Engineer: The target is a catechol 2,3-dioxygenase-like lactoylglutathione lyase family enzyme from Ilumatobacter fluminis: MYLHCSDLGEVRRCYTDVVGLSEIFVSIEDGVVGYRVGDLQITIEERSDVEPAASGWAKQLGWDGGTATAPSWGIELDAASFVRAVDAATAAGMPCHRAEPQWVGYWSFPVRDPMGNTVELSTTDRNAWSADTE

The starting antibody Fv, with heavy (HC) and light (LC) chains each numbered sequentially, is: VH: EVQLVQSGAEVKKPGESLRISCKGSGYASNPSLIEWVRQMPGKGLEWMGDITSGSDYITYSPSFQGHVTISADKSISTAYLQWSSLKASDTAMYYCARLVARRGHIFYYWGQGTLVTVSS VL: DIVMTQTPLSLPVTPGEPASISCKSSQSLVEDDGDVVLVTWYLQKPGQSPQLLIYWDSRRASGVPDRFSGSGSGTDFTLKISRVEAEDVGVYYCQNYSGFQRTFGQGTKLEIK

Here is the predicted structure of the unmutated complex.
């Protein structure tokens, strides 16, 4: 998968620092970074002609969701990585659809990346997040 | 308990360089932000910029970009704010602050402040 | 850049009376009405570092009395104190925490009159 962005630094803050993906390659000079999510490689290149991302959330059908006008994808994490990524997104002030993860047959925490895409952080471990007692 | 301990007060002349520090301890969430905030005498809080704990990515306020340098040394849990050439208008109190999250709960820690006085 | 505008800048209050502080952003801090509102409120007591009062979705920080409450949406945010006490004296700041900008409002000085 090959995507464009307007600021490589913002992308790296999101995917490397917040989500916790490993940078399989990075070139600041060429304005490109690569990540591996399972068997998928995601390459993101900085370009001067990139327009602001579309608005609105891409949501999953049947739990509050609908079809968005922009691409969306999920990143499934193990329990410990999921909790860390949720806390990192919170600490970084990333746009979040909900204040806390929601159980929808798995834990779901949608965030918005710097390109405006909906990124669903997820884990299937029922015990990863404490029941909301608020 | 997490504490942010800043370096001591500084008295400098215009044109001199200065680096002040902010050392963290205690509660460690592995994603956090370290912010620098200026407060000029009798004035409000001004966000200067921040650095994320996982990378060298730094965000500057447009008002401070090019005027200060933010950096960190992760091996000693210390963030820095640096001027290459101080001006009298840099006279202010400087705070560091650290926001951490733990299962959606926010903890926000502030240093005690570093008074920087720049006078001829 | 997002500008946070506080009103009033000075707020004299009789002890036991309510107080309200407004903070307005130069642009919406949310895209959808279900999104989390990333505005924080601080109190800086005389001679002290700032301390967190209210954070995202108007939650109170640990140890903050329930006489403090926050509300707001879009561009308009409000901090309320149901009954002002002498210990509440100081300067109150809002801060935008959405995205990569962390801009503060100008501050509201709360005083006992």
């Amino acid at each position: 998968m090959y995507l464009h962005c307007s600021d490589l630094g913002e992308v790296r803050r999101c995917y490397t620092d917040v989500v916790g993906l490993s940078e399989i390659f990075v070139s600041i000079e060429d304005g490109v970074v690569g990540y591996r999510v399972g068997d998928l490689q995601i390459t993101i290149e900085e370009r001067s002609d990139v327009e602001p991302a579309a608005s609105g959330w891409a949501k999953q059908l049947g739990w509050d969701g609908g079809t968005a006008t922009a691409p969306s994808w999920g990143i499934e994490l193990d329990a410990a990585s999921f909790v860390r990524a949720v806390d990192a997104a919170t600490a970084a002030g990333m746009p979040c659809h909900r204040a806390e993860p929601q159980w929808v047959g798995y834990w779901s925490f949608p965030v918005r990346d710097p390109m405006g895409n909906t990124v669903e952080l997820s884990t299937t471990d029922r015990n990863a997040w404490s029941a909301d007692t608020e | 308990e997490v504490q942010l301990v800043q370096s001591g007060a500084e008295v400098k002349k215009p044109g001199e360089s200065l680096r002040i520090s902010c050392k963290g301890s205690g509660y460690a969430s592995n994603p956090s932000l370290i912010e620098w905030v200026r407060q000029m005498p009798g004035k409000g809080l001004e966000w200067m910029g921040d650095i994320t704990s996982g990378s060298d990515y730094i965000t500057y306020s447009p008002s401070f970009q090019g005027h200060v340098t933010i950096s960190a040394d992760k091996s000693i849990s210390t963030a820095y704010l640096q001027w290459s050439s101080l001006k009298a208008s840099d006279t202010a109190m400087y705070y560091c602050a650290r926001l951490v999250a733990r299962r959606g709960h926010i903890f926000y820690y502030w240093g005690q402040g570093t008074l920087v006085t720049v006078s001829s | 850049d997002i500008v946070m505008t506080q009103t009033p800048l000075s707020l004299p209050v009789t002890p036991g009376e309510p107080a309200s502080i407004s903070c307005k952003s130069s642009q919406s801090l949310v895209e959808d009405d279900g999104d989390v509102v990333l505005v924080t409120w601080y109190l800086q007591k005389p001679g002290q570092s700032p301390q967190l009062l209210i954070y995202w979705d108007s939650r109170r920080a640990s140890g903050v009395p329930d006489r403090f409450s926050g509300s707001g949406s879009g561009t308009d945010f409000t901090l309320k104190i149901s009954r002002v006490e002498a210990e509440d004296v100081g300067v109150y700041y809002c801060q935008n925490y959405s995205g990569f900008q962390r801009t503060f409002g100008q501050g509201t000085k709360l005083e006992i009159k």

Analyst: Every structure and outcome here comes from a computed prediction of the interface, not from measurement.

Engineer: What happens with arginine in place of HC Ser32 and tyrosine in place of HC Leu99?

Analyst: Predicted affinity falls. In the parent, HC Leu99 rests against target Ala91, which HC Ser32 only grazes. The variant cannot be placed reliably, so crowding by the larger side chains is only a guess.

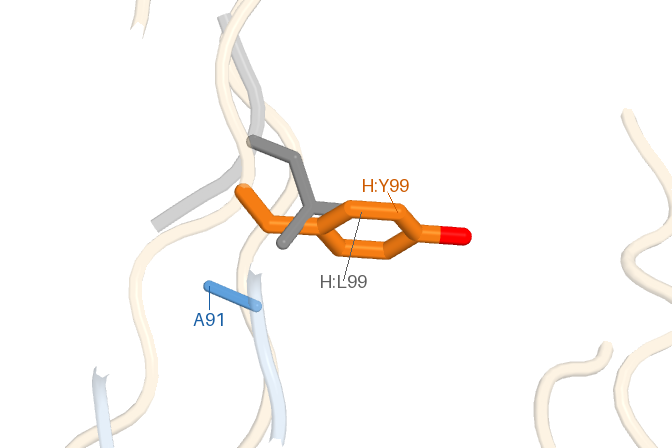
Tyrosine (orange) in place of HC Leu99 (gray), with target Ala91 (blue). These views use one predicted model apiece and draw its polar contacts as dashes; some don't hold up in repeat predictions, and the text doesn't count them.

Engineer: What about serine in place of LC Asp57 and methionine in place of LC Tyr97?

Analyst: Computed binding is about the same, so the parent stays. Neither residue at LC 57 makes lasting contact. Methionine loosens the tyrosine's contact with target Gly93, while LC Trp56 picks up target Ala99, perhaps in compensation.

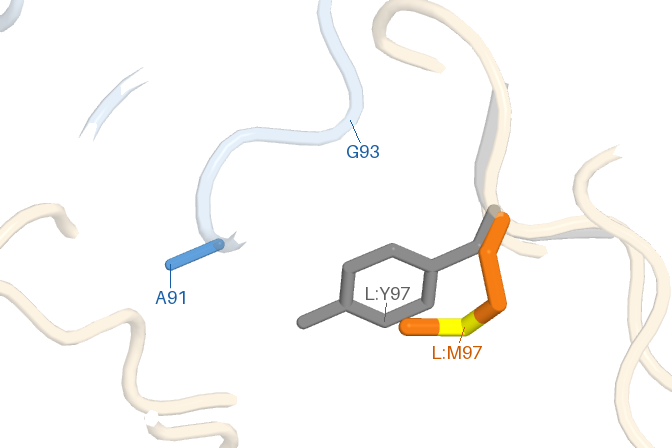
Methionine in place of LC Tyr97, with target Ala91 and Gly93.

Engineer: And tyrosine in place of HC Ile106, with phenylalanine in place of LC Asp32?

Analyst: That pair underperforms in silico. In the parent, HC Ile106 brushes target Thr90 and LC Asp32 lies against target Trp57. The variant has no dependable pose, leaving the cause unexplained.

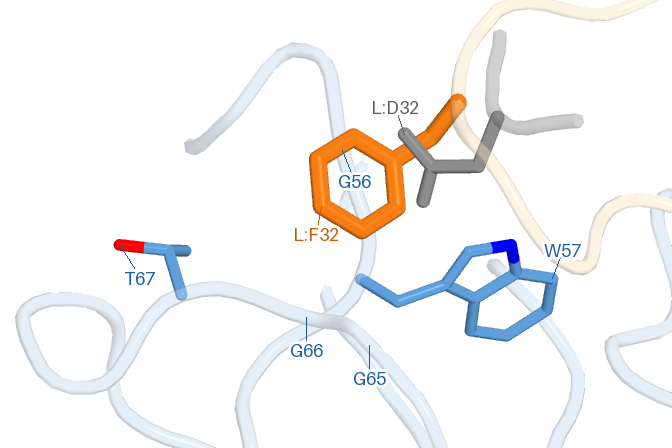
Phenylalanine in place of LC Asp32, with target Gly56, Trp57 and Gly66.

Engineer: How about tyrosine in place of LC Leu38 and leucine in place of LC Ser98?

Analyst: The modelled interaction gets stronger, and both substitutions enter the parent. The old leucine in CDR-L1 meets target Gly93, which the serine in CDR-L3 hardly reaches. Both new side chains press against target Pro95, and the tyrosine hydrogen-bonds to the backbone of target Cys96. Covering proline's nonpolar ring plausibly outweighs the hydrogen bonds lost at LC Asp35 and Val36, though neither substitution is isolated.

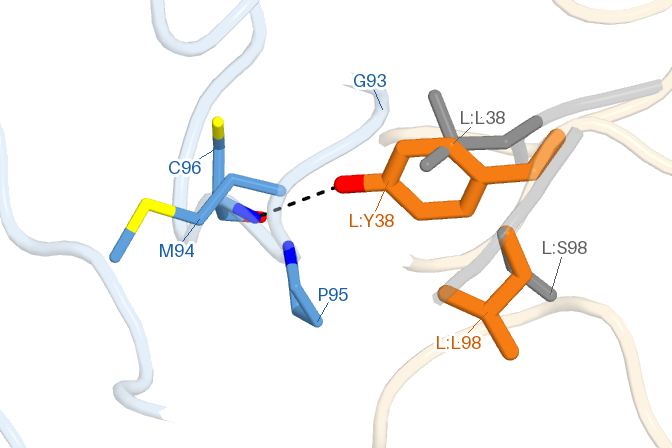
Tyrosine in place of LC Leu38 and leucine in place of LC Ser98, with target Gly93 through Cys96.

Engineer: What follows from alanine in place of LC Leu98 and valine in place of LC Phe100?

Analyst: Computed binding goes down. Alanine gives up target Pro95 and only skims Gly93, while valine loses the phenylalanine's contact with target Arg13 and scarcely reaches Glu10. The smaller side chains seem to leave both patches uncovered.

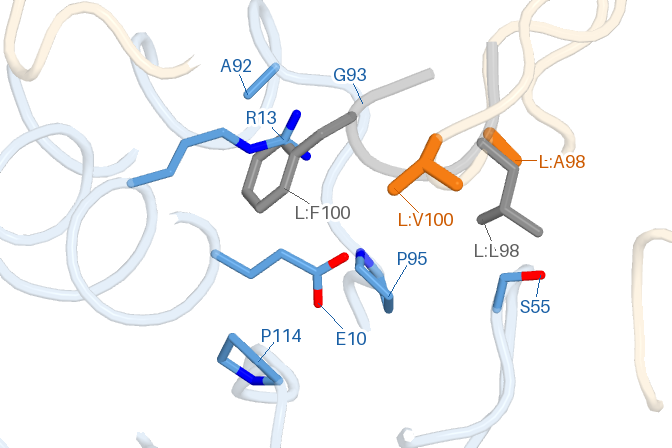
Alanine in place of LC Leu98 and valine in place of LC Phe100, with target Glu10, Arg13, Gly93 and Pro95.

Engineer: And tyrosine in place of LC Leu98, with glutamate in place of LC Gly99?

Analyst: Predicted affinity holds level, and neither is kept. Tyrosine leaves target Pro95, and the glycine's backbone hydrogen bond to target Gly93 disappears. Glutamate takes over the proline contact and forms a salt bridge with target Arg112, which may balance those losses.

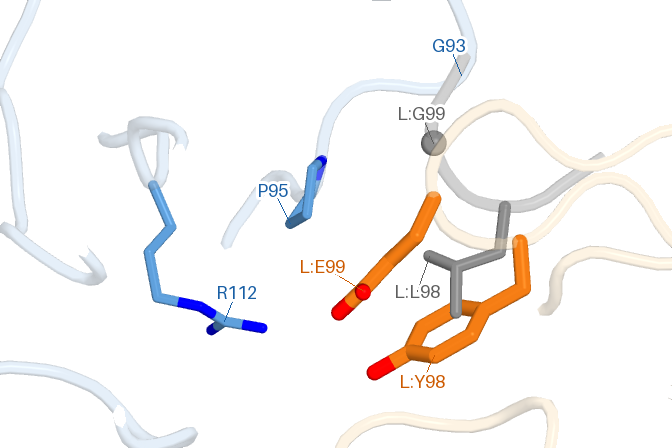
Tyrosine in place of LC Leu98 and glutamate in place of LC Gly99, with target Gly93, Pro95 and Arg112.

Engineer: The next step puts tryptophan in place of both HC Leu99 and LC Tyr38. How does it fare?

Analyst: It is less likely to bind, by the model. HC Trp99 meets target Ala91, as leucine does. LC Trp38 spreads along target Gly93 through Cys96 but lacks the tyrosine's hydrogen bond. That bond may matter more than broad coverage, although the HC substitution could also be responsible.

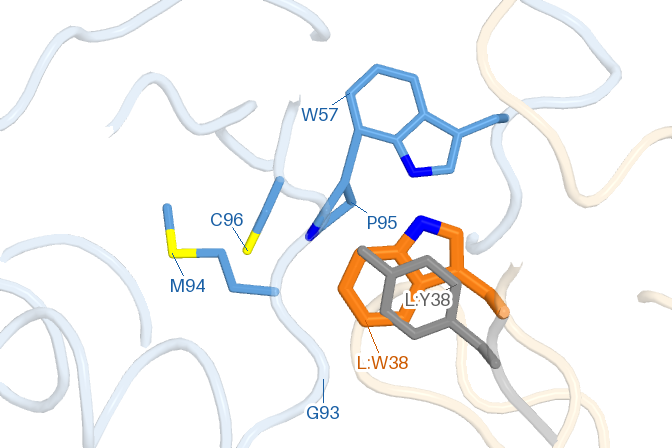
Tryptophan in place of LC Tyr38, with target Trp57 and Gly93 through Cys96.

Engineer: What about methionine in place of HC Leu99 and valine in place of LC Arg102?

Analyst: Predicted affinity falls sharply. In the parent, HC Leu99 contacts target Ala91, and LC Arg102 hydrogen-bonds to the backbone of target Ala92 despite the like charge of target Arg13 nearby. Valine's side chain cannot make that bond, but with two substitutions and no trustworthy pose, this explanation is tentative.

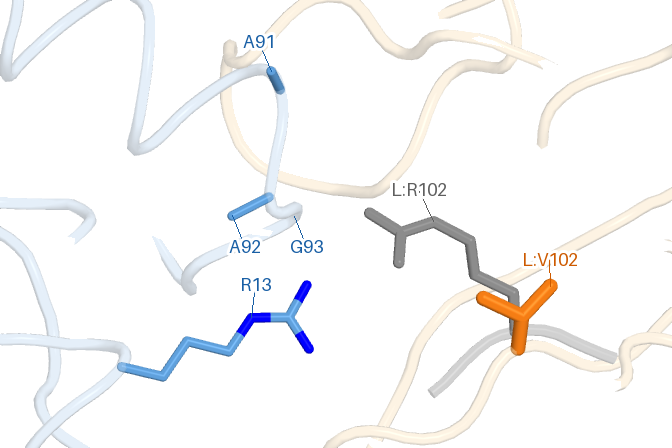
Valine in place of LC Arg102, overlaid on the parent's pose, with target Arg13 and Ala92.

Engineer: And leucine in place of LC Asp33, with glutamate in place of LC Asp35?

Analyst: The modelled interaction hardly changes, so the parent stands. Both positions keep backbone hydrogen bonds to target His97, which may explain their tolerance. Leucine drops a bond to target Arg98, while glutamate trades one to target Ala99 for a salt bridge with that arginine.

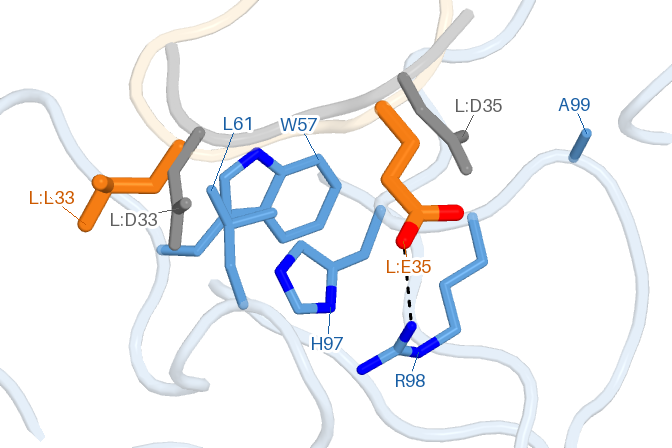
Leucine in place of LC Asp33 and glutamate in place of LC Asp35, with target His97, Arg98 and Ala99.

Engineer: What comes of threonine in place of HC Ser55 and phenylalanine in place of HC Tyr57?

Analyst: Computed binding stays roughly level, and neither CDR-H2 substitution is retained. Threonine preserves serine's hydrogen bond to target Asp17 and adds contact with Arg12 and Thr16. Phenylalanine lies against target Gly9 and Arg13 much as tyrosine does, suggesting the hydroxyl is dispensable.

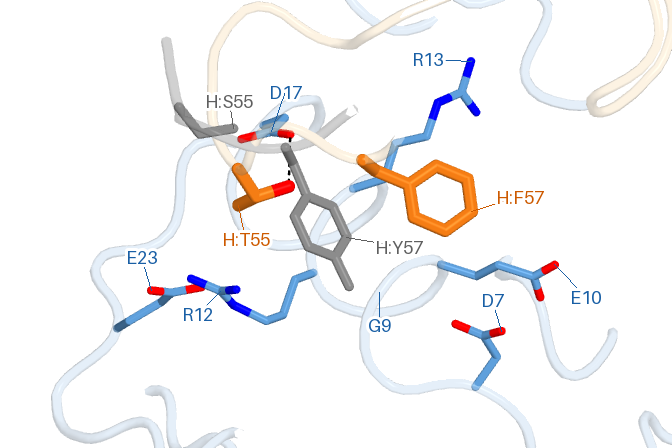
Threonine in place of HC Ser55 and phenylalanine in place of HC Tyr57, with target Gly9, Arg12, Arg13 and Asp17.

Engineer: And tyrosine in place of HC Leu33, again with phenylalanine in place of HC Tyr57?

Analyst: This pair outperforms the parent in silico and is carried forward. Where leucine meets only target Ala92, the CDR-H1 tyrosine also reaches Arg13 and Ala91 and hydrogen-bonds to Asp17, spanning two helices. Phenylalanine shifts from target Gly9 toward Arg12, Thr16 and Asp17. Its neutral showing in the previous step hints that tyrosine drives the gain, but the rings may act together.

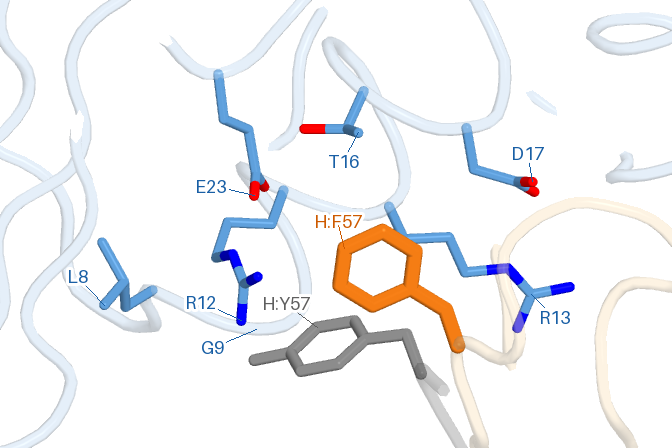
Phenylalanine in place of HC Tyr57, with target Arg12, Arg13, Thr16 and Asp17.

Engineer: In CDR-H3, what about valine in place of HC Arg102 and methionine in place of HC Gly104?

Analyst: Predicted affinity rises, and both join the parent. Valine, like arginine, only grazes target Asp87. Methionine keeps glycine's backbone hydrogen bond to that aspartate and settles among target Val86, Ala99, Glu100, Phe109 and Trp129. A flexible hydrophobic chain suits this largely nonpolar patch and is a plausible cause, though valine's share is unknown.

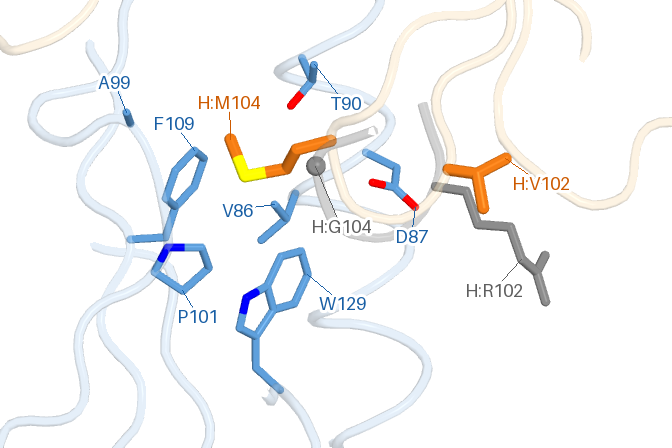
Valine in place of HC Arg102 and methionine in place of HC Gly104, with target Val86, Asp87, Phe109 and Trp129.

Engineer: How about aspartate in place of HC Pro31 and serine in place of LC Gly99?

Analyst: The modelled interaction gets weaker. Proline sits against target Arg84 and Ala88, whereas aspartate finds no stable partner, and HC Tyr33 loses a hydrogen bond to the target's Ala88 backbone. Serine preserves the backbone bond to target Gly93, so suspicion leans toward the aspartate.

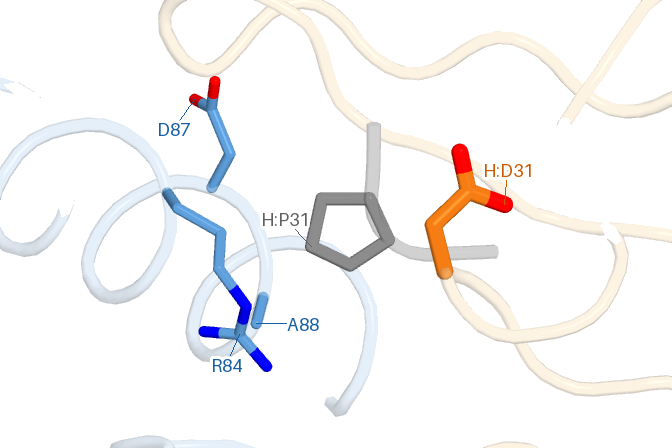
Aspartate in place of HC Pro31, with target Arg84, Asp87 and Ala88.

Engineer: And glutamate in place of LC Tyr97, with methionine in place of LC Leu98?

Analyst: Computed binding goes down. In this parent, the tyrosine covers target Ala91 and Gly93 and hydrogen-bonds to the alanine's backbone; glutamate merely brushes the glycine. Methionine retains leucine's contact with target Pro95. Exchanging a ring for a charge beside uncharged residues looks the likelier cost.

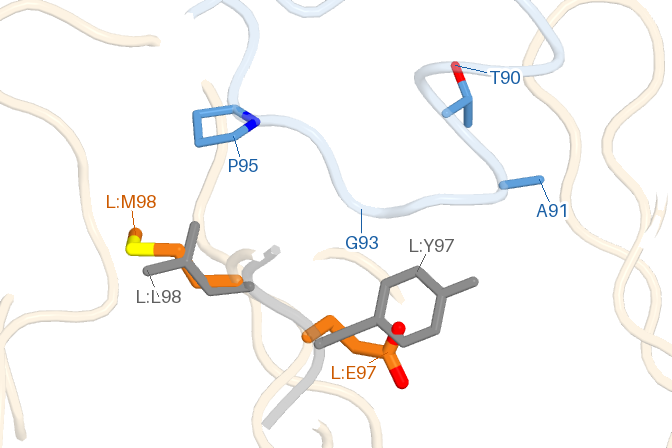
Glutamate in place of LC Tyr97 and methionine in place of LC Leu98, with target Ala91, Gly93 and Pro95.

Engineer: What about valine in place of HC Leu99 and leucine in place of LC Glu31?

Analyst: The design is more likely to bind, by the model, and both are kept. Valine draws back from target Ala91. LC Leu31 gives up the salt bridge to target Arg112 but nestles against that residue, Trp57 and Pro95, and its backbone hydrogen-bonds to the tryptophan. A nonpolar side chain may suit those rings better, or valine may ease crowding; this step cannot separate the two.

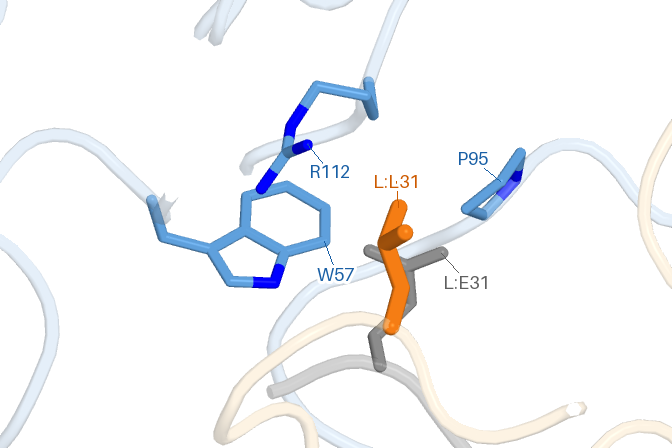
Leucine in place of LC Glu31, with target Trp57, Pro95 and Arg112.

Engineer: Which design comes out best overall?

Analyst: That one, with predicted affinity far above the start. It carries HC Tyr33, Phe57, Val99, Val102 and Met104, plus LC Leu31, Tyr38 and Leu98: VH: EVQLVQSGAEVKKPGESLRISCKGSGYASNPSYIEWVRQMPGKGLEWMGDITSGSDFITYSPSFQGHVTISADKSISTAYLQWSSLKASDTAMYYCARVVAVRMHIFYYWGQGTLVTVSS VL: DIVMTQTPLSLPVTPGEPASISCKSSQSLVLDDGDVVYVTWYLQKPGQSPQLLIYWDSRRASGVPDRFSGSGSGTDFTLKISRVEAEDVGVYYCQNYLGFQRTFGQGTKLEIK

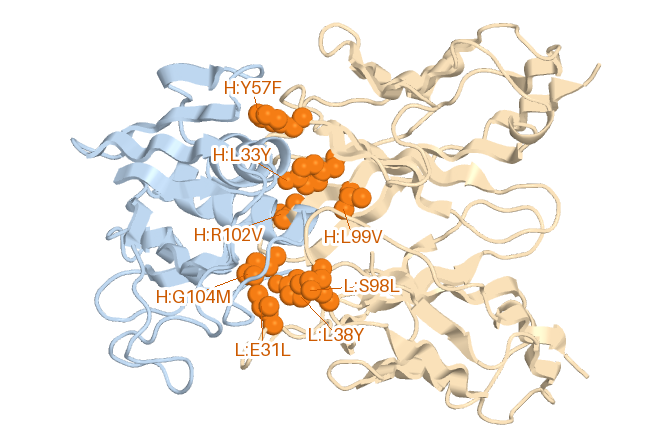
The final complex, with the target pale blue, the binder pale orange and the substituted side chains as orange spheres.

Engineer: So what does this target want from a binder?

Analyst: The predictions favor nonpolar packing anchored by hydrogen bonds, often to the target's backbone, though paired substitutions leave individual credit uncertain. On the HC, that means tyrosine at 33 and an aromatic ring at 57 against target Arg13 and Asp17, proline at 31 beside target Ala88, and methionine at 104 reaching target Phe109 and Trp129. On the LC, they favor leucines at 31 and 98 and tyrosine at 38 around target Pro95, with LC Tyr97, Phe100 and Arg102 holding target Arg13 and Ala91 through Gly93.

They disfavor pairs that put tyrosine, tryptophan or methionine at HC 99, shrink LC 98 and 100 together, place acidic residues at HC 31 or LC 97, or remove the hydrogen-bonding side chains of LC Tyr38 or Arg102.